The starting design is a 118-residue nanobody that sits against a type II toxin-antitoxin RelE/ParE family toxin from Prevotella, using all three CDR loops and part of its framework. Every structure and every change in binding here is a computational prediction, unconfirmed by measurement.

The target sequence: MARLIEFSRRSTGQLQKILTFYDERNGSDNYSRHFLKCLLEDVHRIAQTPTASSPSTRSDVRFFYLMGFTIIFRYNSKRVIVLSIRSSARKPLKIYQIK

The starting nanobody: QVQLQESGGGLVQAGGSLRLSCAASGTTSSIFIMGWYRQAPGKERELVAGITSGGRAIYADSVKSRFTISRDNAKNTVYLQMNSLKPEDTAVYYCAALTSGGSGTLYWGQGTQVTVSS

Co-folded model of the target and the binder:
């Protein structure tokens, strides 16, 4: 059974910034369009099988990589919540340790 | 809660066109992305097109240049104009909406059948 998919306020803001940054840097929206498409497809798949991702130091928090970004999410039997979308070159948030 | 109602599906010959509509009702002020997925028999549901509240549209490679997504903010309605239809476009088309803010949720409509005959 597919879980409900949520995006935190933080991750929604991060997504908007990422899309705007690449549009401005690249002078086109080809990269940002591809990123958004892949992100929505990946989150849909993770909502069906959350354990098809990498674990963190918290049992209910996992992550996966997409196009140089780390997507951090929490899940339970009913929901998947995207918590953060960060450049993979940035250090992890204190409360989430990526293994 | 958001409720989604699709319309505009049907039977069309290859090369033809259809326009799908999806009207959102309920707590629509927080909708961040609206879009269309499709599912052919025996296949997984796949993204077709999406559009953000700011008007940014995205498309699957297989429909790029043939399909156009648009949005009427006053009616909380998203449209999918499907041109140059091919038999492989045959599927149930589902509207989807992603809400934002504190707790964003992905909602699904019930689907509308599109059948493209050769």
């Amino acid at each position: 059974m597919a879980r409900l998919i949520e995006f935190s306020r933080r991750s929604t803001g991060q997504l908007q910034k990422i899309l705007t940054f690449y549009d401005e840097r690249n002078g086109s929206d080809n990269y940002s369009r591809h990123f958004l498409k892949c992100l929505l497809e990946d989150v849909h798949r993770i909502a069906q099988t959350p354990t098809a991702s990498s674990p963190s130091t918290r049992s209910d928090v996992r992550f996966f990589y997409l196009m140089g970004f780390t997507i951090i999410f929490r899940y339970n039997s009913k929901r998947v919540i995207v918590l953060s979308i960060r450049s993979s070159a940035r250090k992890p948030l204190k409360i989430y340790q990526i293994k | 809660q958001v409720q989604l109602q699709e319309s505009g599906g049907g039977l069309v010959q290859a090369g033809g066109s259809l326009r799908l509509s999806c009207a959102a009702s309920g707590t629509t002020s927080s909708i961040f992305i609206m879009g269309w997925y499709r599912q052919a028999p025996g296949k997984e549901r796949e993204l077709v097109a999406g559009i953000t509240s700011g008007g940014r549209a995205i498309y699957a490679d297989s429909v790029k240049s043939r399909f156009t997504i648009s949005r009427d903010n006053a009616k909380n309605t998203v449209y999918l104009q499907m041109n140059s239809l091919k038999p492989e476009d045959t599927a149930v088309y589902y509207c989807a909406a992603l809400t934002s803010g504190g707790s964003g949720t992905l909602y699904w409509g019930q689907g509308t059948q599109v059948t493209v005959s050769s």

We number each chain sequentially, without an antibody scheme. In CDR1, F32 rests on target L15 and Q16, and I33 on target L36 and L40, all in helices. In CDR2, R56 forms a salt bridge with target D23, while I58 lies against target R33, L36 and K37.

CDR3 follows a target strand: L98 touches target F7, S103 hydrogen-bonds to target E6, T105 meets target L4, and L106 pairs its backbone with target I5. From the framework, L47 contacts target K37 and E41, and W108 meets target H44.

## R56L/S103M

We begin with R56L in CDR2 and S103M in CDR3, and predicted affinity is higher. Position 56 gives up its salt bridge to target D23 and settles against target D29, S32 and R33. Position 103 trades its hydrogen bond to target E6 for packing on the same residue. Even charged side chains have carbon stretches that a nonpolar partner can cover, which may explain the gain, though we cannot divide the credit. Both mutations enter the parent sequence, the best design so far, against which we judge the next variant.

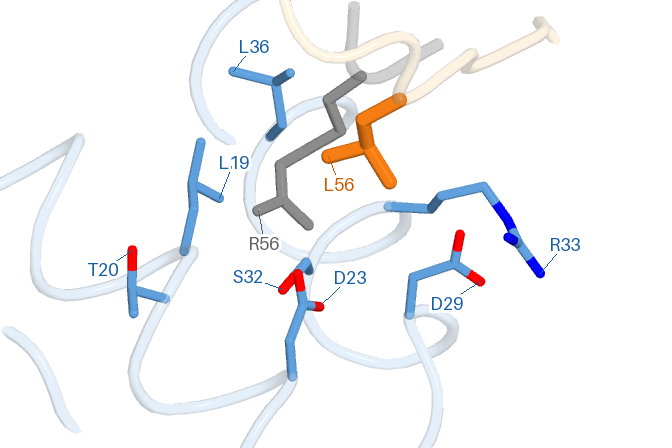
R56L near target D23, D29, S32 and R33, with the old side chain gray, the new one orange and target residues blue. In every panel, a dashed line is a polar contact in that particular model; the text follows the consensus of the predictions, so the two can differ.

## I58L

With I58L in CDR2, predicted affinity is essentially unchanged. Leucine touches target R33, L36 and K37 just as isoleucine does, so this helix seems indifferent to where the side chain branches. The parent sequence keeps I58.

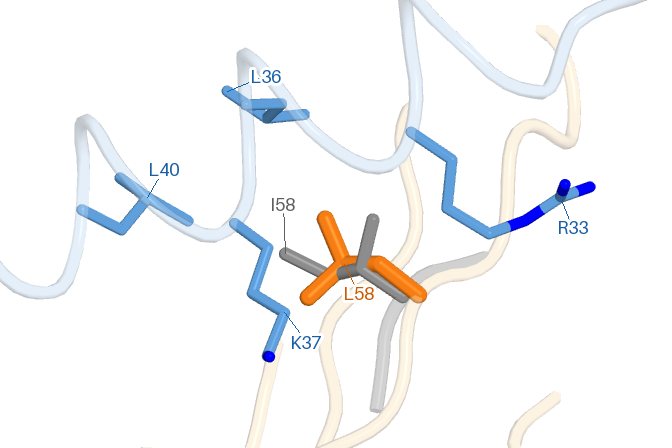
I58L beside target R33, L36, K37 and L40.

## L56N

The CDR2 variant L56N is expected to be a much weaker binder. It has no reliable modelled placement, so we cannot inspect its contacts. Asparagine is close to leucine in size but polar, which suggests that nonpolar packing against target D29, S32 and R33 matters. Leucine stays.

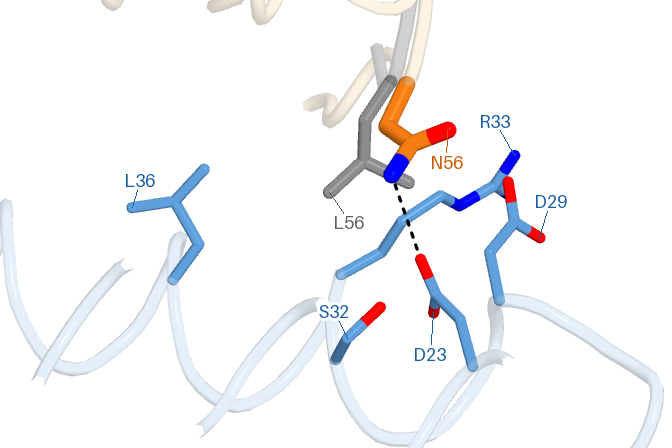
L56N with target D29, S32 and R33.

## I58E/L98H

Now we pair I58E in CDR2 with L98H in CDR3, and predicted affinity is far lower. In the parent sequence, I58 lies along target R33, L36 and K37, and L98 touches target F7. Both become more polar, and the arrangement of the complex turns uncertain. Either mutation could be responsible, and the pair is dropped.

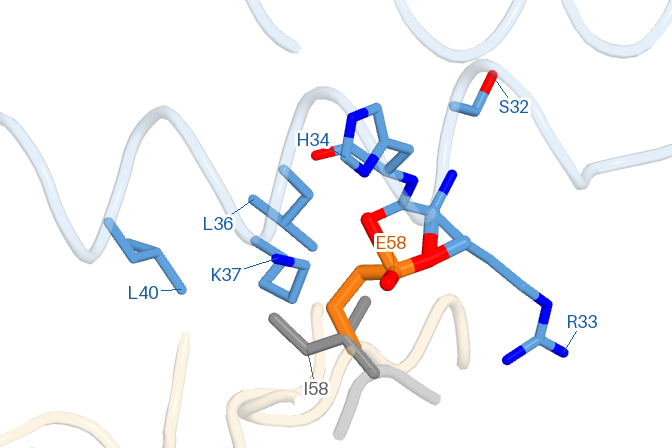
I58E alongside target R33, L36 and K37.

## L106F

L106F, in CDR3, is expected to make a stronger binder. The backbone hydrogen bond and packing with target I5 remain, while the ring also reaches target F7, L40 and H44. Phenylalanine appears to fill space between the strand and a helix that leucine leaves open. Elsewhere, binder F32 gains contact with target L19. We carry L106F forward.

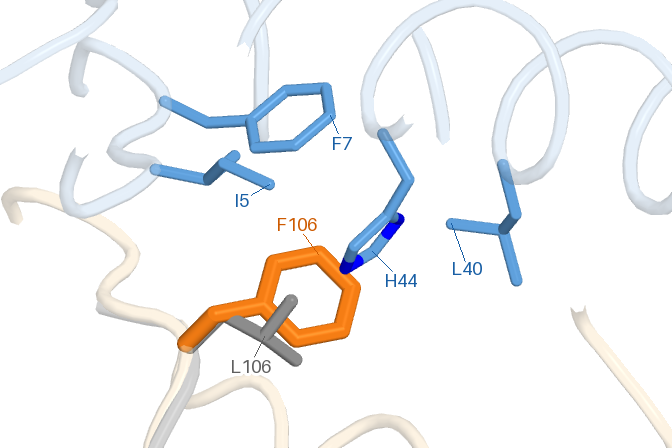
L106F among target I5, F7, L40 and H44.

## F32Y/T105S

For F32Y in CDR1 with T105S in CDR3, predicted affinity is lower. Tyrosine keeps the contacts with target L15, Q16 and L19, and position 105 only grazes the target strand before and after. Binder M103, however, loses its packing on target E6. That loss, or a hydroxyl near target leucines, might contribute, but the contacts give no clear explanation. We keep neither mutation.

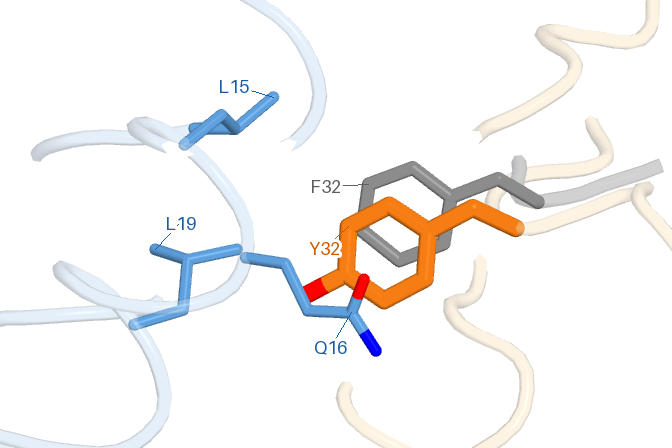
F32Y facing target L15, Q16 and L19.

## F106D

With F106D in CDR3, we expect a far weaker binder. The ring that touched target I5, F7, L40 and H44 is gone, and no dependable binding geometry emerges. A short, charged side chain probably leaves this largely nonpolar patch unfilled and is costly to remove from water. F106 remains.

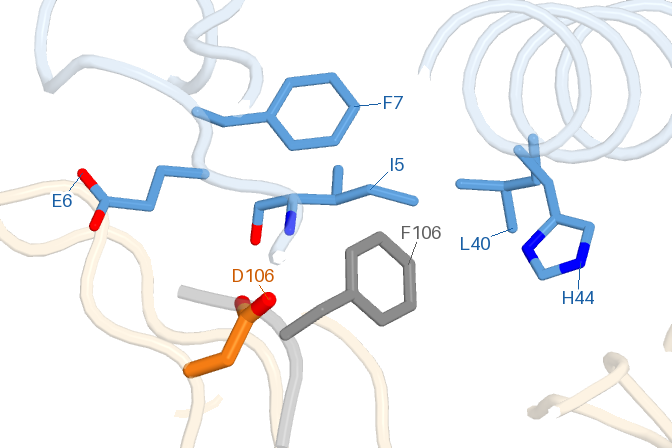
F106D near target I5, F7, L40 and H44.

## A57L/F106W

Combining A57L in CDR2 with F106W in CDR3 gives lower predicted affinity. Position 57 retains its backbone hydrogen bond to target R33. Tryptophan holds on to target I5, F7 and L40 but loses H44. Target L19 now meets binder L56 instead of F32, and binder G102 gains a backbone hydrogen bond with target R9. The larger ring may shift the fit, although A57L could too. The parent sequence stands.

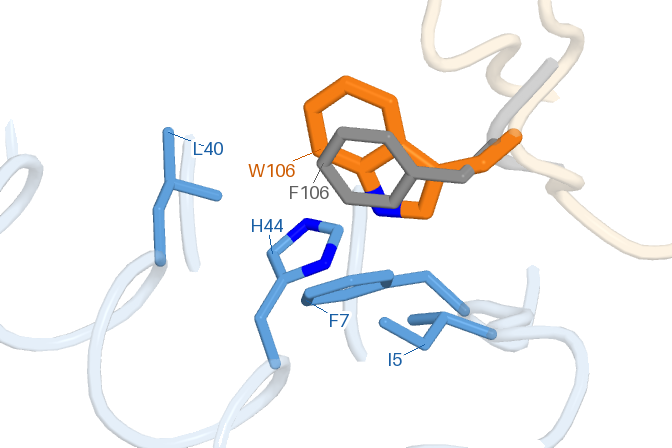
F106W with target I5, F7, L40 and H44.

## T52F/M103Y

The variant T52F/M103Y is expected to bind much more weakly. Beforehand, T52 in CDR2 just brushes target L36, and M103 in CDR3 rests on target E6. With both rings added, the nanobody cannot be placed with confidence. Crowding is plausible at either site, and neither mutation is retained.

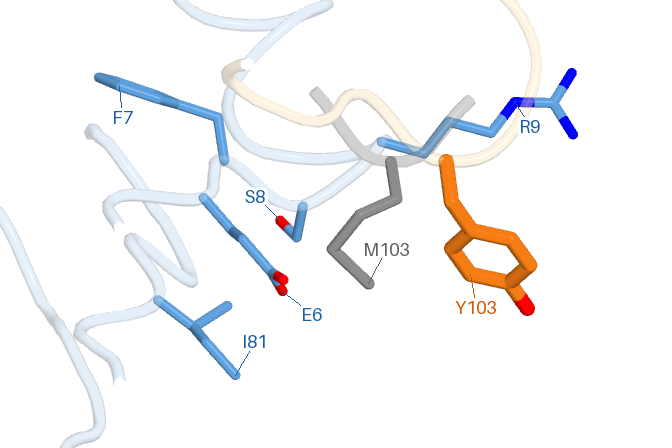
M103Y beside target E6, S8 and I81.

## L98W/M103W

Two CDR3 tryptophans, L98W/M103W, leave predicted affinity far lower. Position 98 extends from target F7 to L15 and L40 as well, while position 103 leaves target E6 for S8 and I81. Binder F32 loses target L19. The added bulk may gain local contacts at the expense of the overall fit, and we set this variant aside.

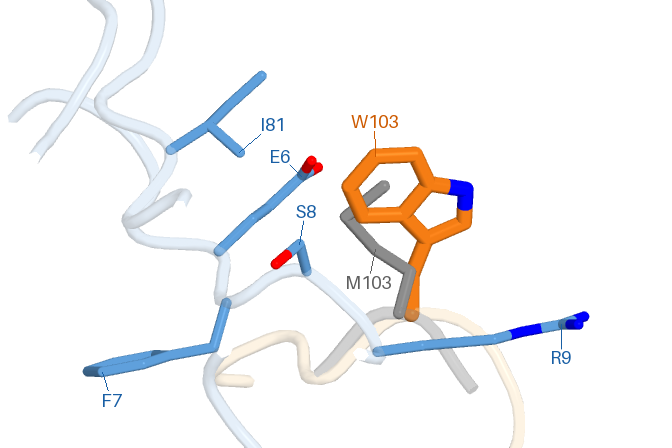
M103W near target E6, S8 and I81.

## F32S/I58Y

Next come F32S in CDR1 and I58Y in CDR2, and we expect a much weaker binder. Serine makes no lasting contact where phenylalanine covered target L15, Q16 and L19. Tyrosine keeps the neighbours of position 58 and adds target L40, and binder T105 picks up target L4, but framework D61 loses its salt bridge with target K37. The losses plausibly outweigh the gains. Both mutations are discarded.

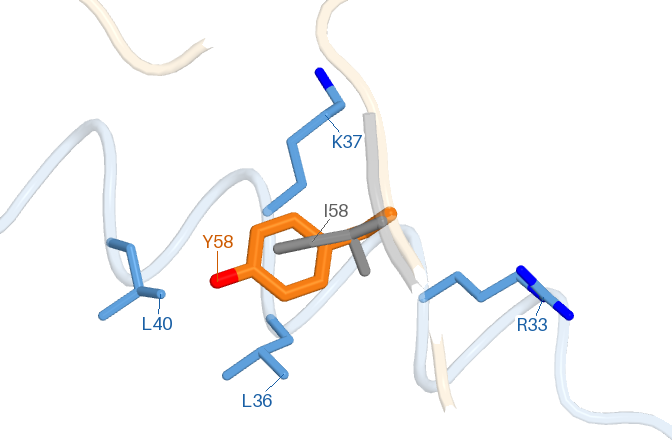
I58Y against target R33, L36, K37 and L40.

## L56W/G104L

With L56W in CDR2 and G104L in CDR3, predicted affinity is much lower. Tryptophan keeps the packing on target D29, S32 and R33 and adds a hydrogen bond to D29. Leucine preserves the backbone pairing with target F7, packs against target F7 and T12, and gains a backbone hydrogen bond to T12. Binder F32 loses target L15, but the contacts alone hardly explain so large a drop. The parent sequence is unchanged.

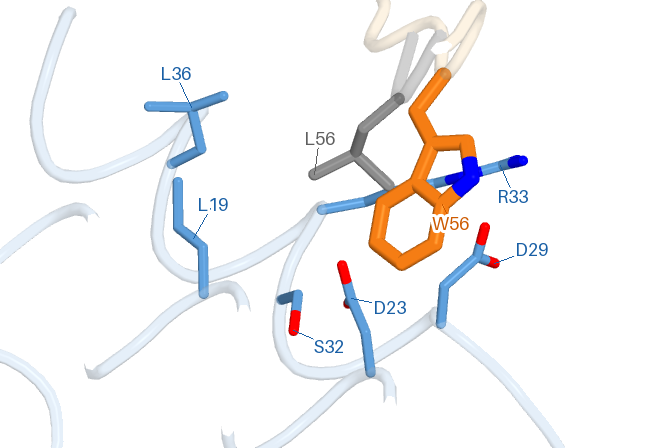
L56W beside target D29, S32 and R33.

## F32N

On its own, F32N in CDR1 is expected to give a far weaker binder. Asparagine only skims target Q16, and the packing on target L15 and L19 disappears. This single mutation suggests that those helix leucines need a hydrophobic partner. We do not keep it.

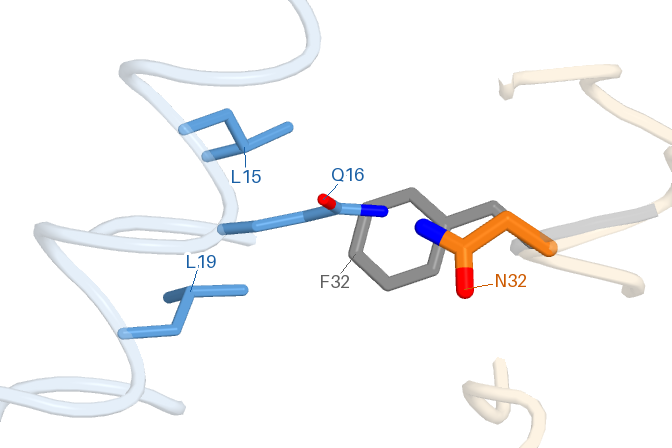
F32N with target L15, Q16 and L19.

## I33T/F106L

For I33T in CDR1 plus F106L in CDR3, predicted affinity is far lower. I33 had touched target L36, and F106 target I5, F7, L40 and H44; the variant has no trustworthy placement. Returning to leucine undoes an earlier gain, and a smaller, polar threonine may add to the cost. Neither is adopted.

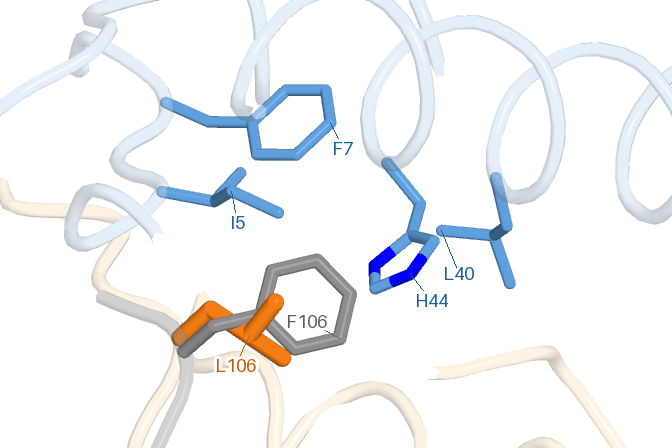
F106L among target I5, F7, L40 and H44.

## F32L/I58E

Take F32L in CDR1 together with I58E in CDR2, and predicted affinity is higher. Leucine still covers target L15, Q16 and L19, so a ring seems unnecessary. Glutamate gives up target L36 but stays against target R33 and K37, forming a salt bridge with R33. Binder I33 and L47 gain packing on target L40, and framework Y37 hydrogen-bonds to that residue's backbone, while binder A57 loses its hydrogen bond to target R33.

An acid plausibly suits these basic neighbours, though neither mutation is isolated. The contrast with I58E/L98H suggests that the accompanying mutation matters. F32L/I58E joins the parent sequence.

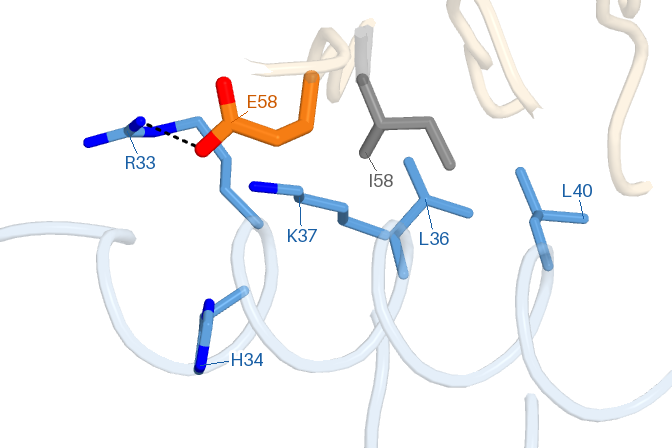
I58E near target R33, L36, K37 and L40.

## L56Y/G104H

L56Y in CDR2 with G104H in CDR3 is expected to yield a much weaker binder. In the parent sequence, L56 touches target L19, D29, S32 and R33, and the G104 backbone hydrogen-bonds to target F7 and T12. The variant's position on the target is unresolved, perhaps because one or both sites lack room for a ring. We keep L56 and G104.

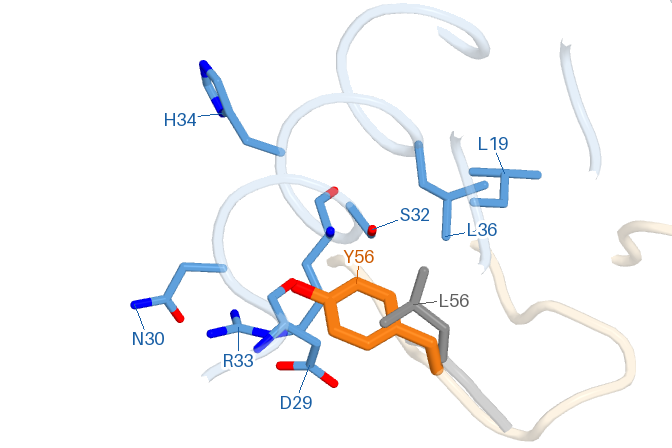
L56Y laid onto the earlier design's pose, with target L19, D29, S32 and R33.

## L56F

With L56F alone, predicted affinity is much lower. This CDR2 ring still meets target S32 and R33 but loses L19 and D29, and binder E58 loses its salt bridge to target R33. Hydrophobicity is apparently insufficient here without leucine's size and shape, and leucine stays.

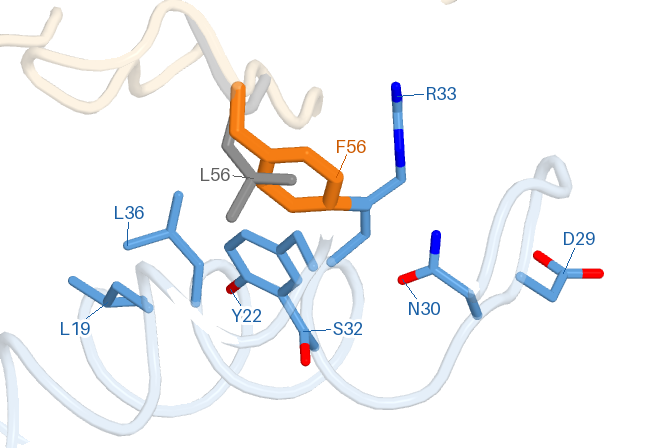
L56F alongside target L19, D29, S32 and R33.

## G104N

The CDR3 mutation G104N is expected to make a far weaker binder. Glycine's backbone bonds to target F7 and T12, whereas the asparagine variant finds no convincing placement. A side chain may crowd or strain this close approach, which would also fit the variants carrying leucine and histidine here. Glycine is retained.

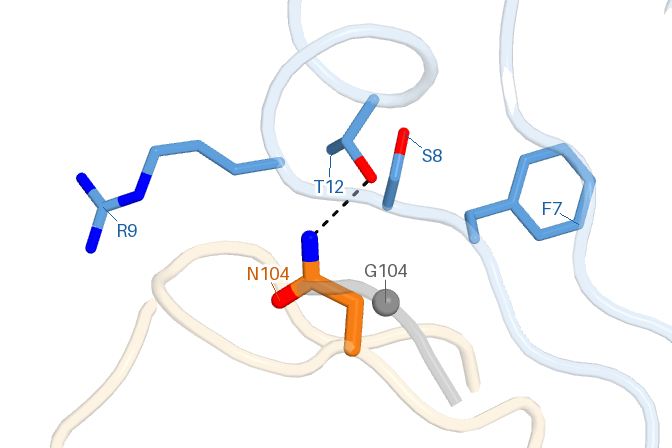
G104N beside target F7, S8, R9 and T12.

## What the target asks of a binder

The best design overall carries F32L/R56L/I58E/S103M/L106F. Its predicted affinity is much higher than that of the starting design, and its interface is modelled with confidence.

Its sequence: QVQLQESGGGLVQAGGSLRLSCAASGTTSSILIMGWYRQAPGKERELVAGITSGGLAEYADSVKSRFTISRDNAKNTVYLQMNSLKPEDTAVYYCAALTSGGMGTFYWGQGTQVTVSS

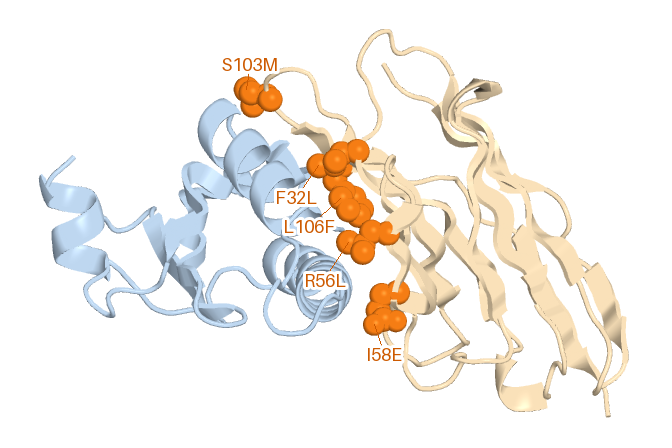
The whole final complex, with the target pale blue, the binder pale orange and side chains that differ from the start as orange spheres.

Along the target strand, the predictions favor backbone pairing from binder G104 and F106 to target F7 and I5. They prefer glycine at 104, and phenylalanine over leucine or aspartate at 106, with binder L98 on target F7 and binder M103 on target E6 and S8.

Across the helices, they favor medium-sized hydrophobic side chains: binder L32 on target L15, Q16 and L19, binder I33 on target L19, L36 and L40, and binder L56 on target L19, D29, S32 and R33. Binder acids E58 and D61 complement target R33 and K37, although E58 is favored only as tested with L32. Framework Y37, R45 and L47 complete the surface around target L40 and H44.

The predictions argue against small polar residues at binder positions 32, 56 and 106, aromatic rings at 56, and side chains at 104. Large rings at 52, 98 and 103 also look unfavorable, on the weaker evidence of paired mutations. Overall, they favor close backbone pairing and well-fitted hydrophobic side chains over added bulk, even when that bulk touches more of the target.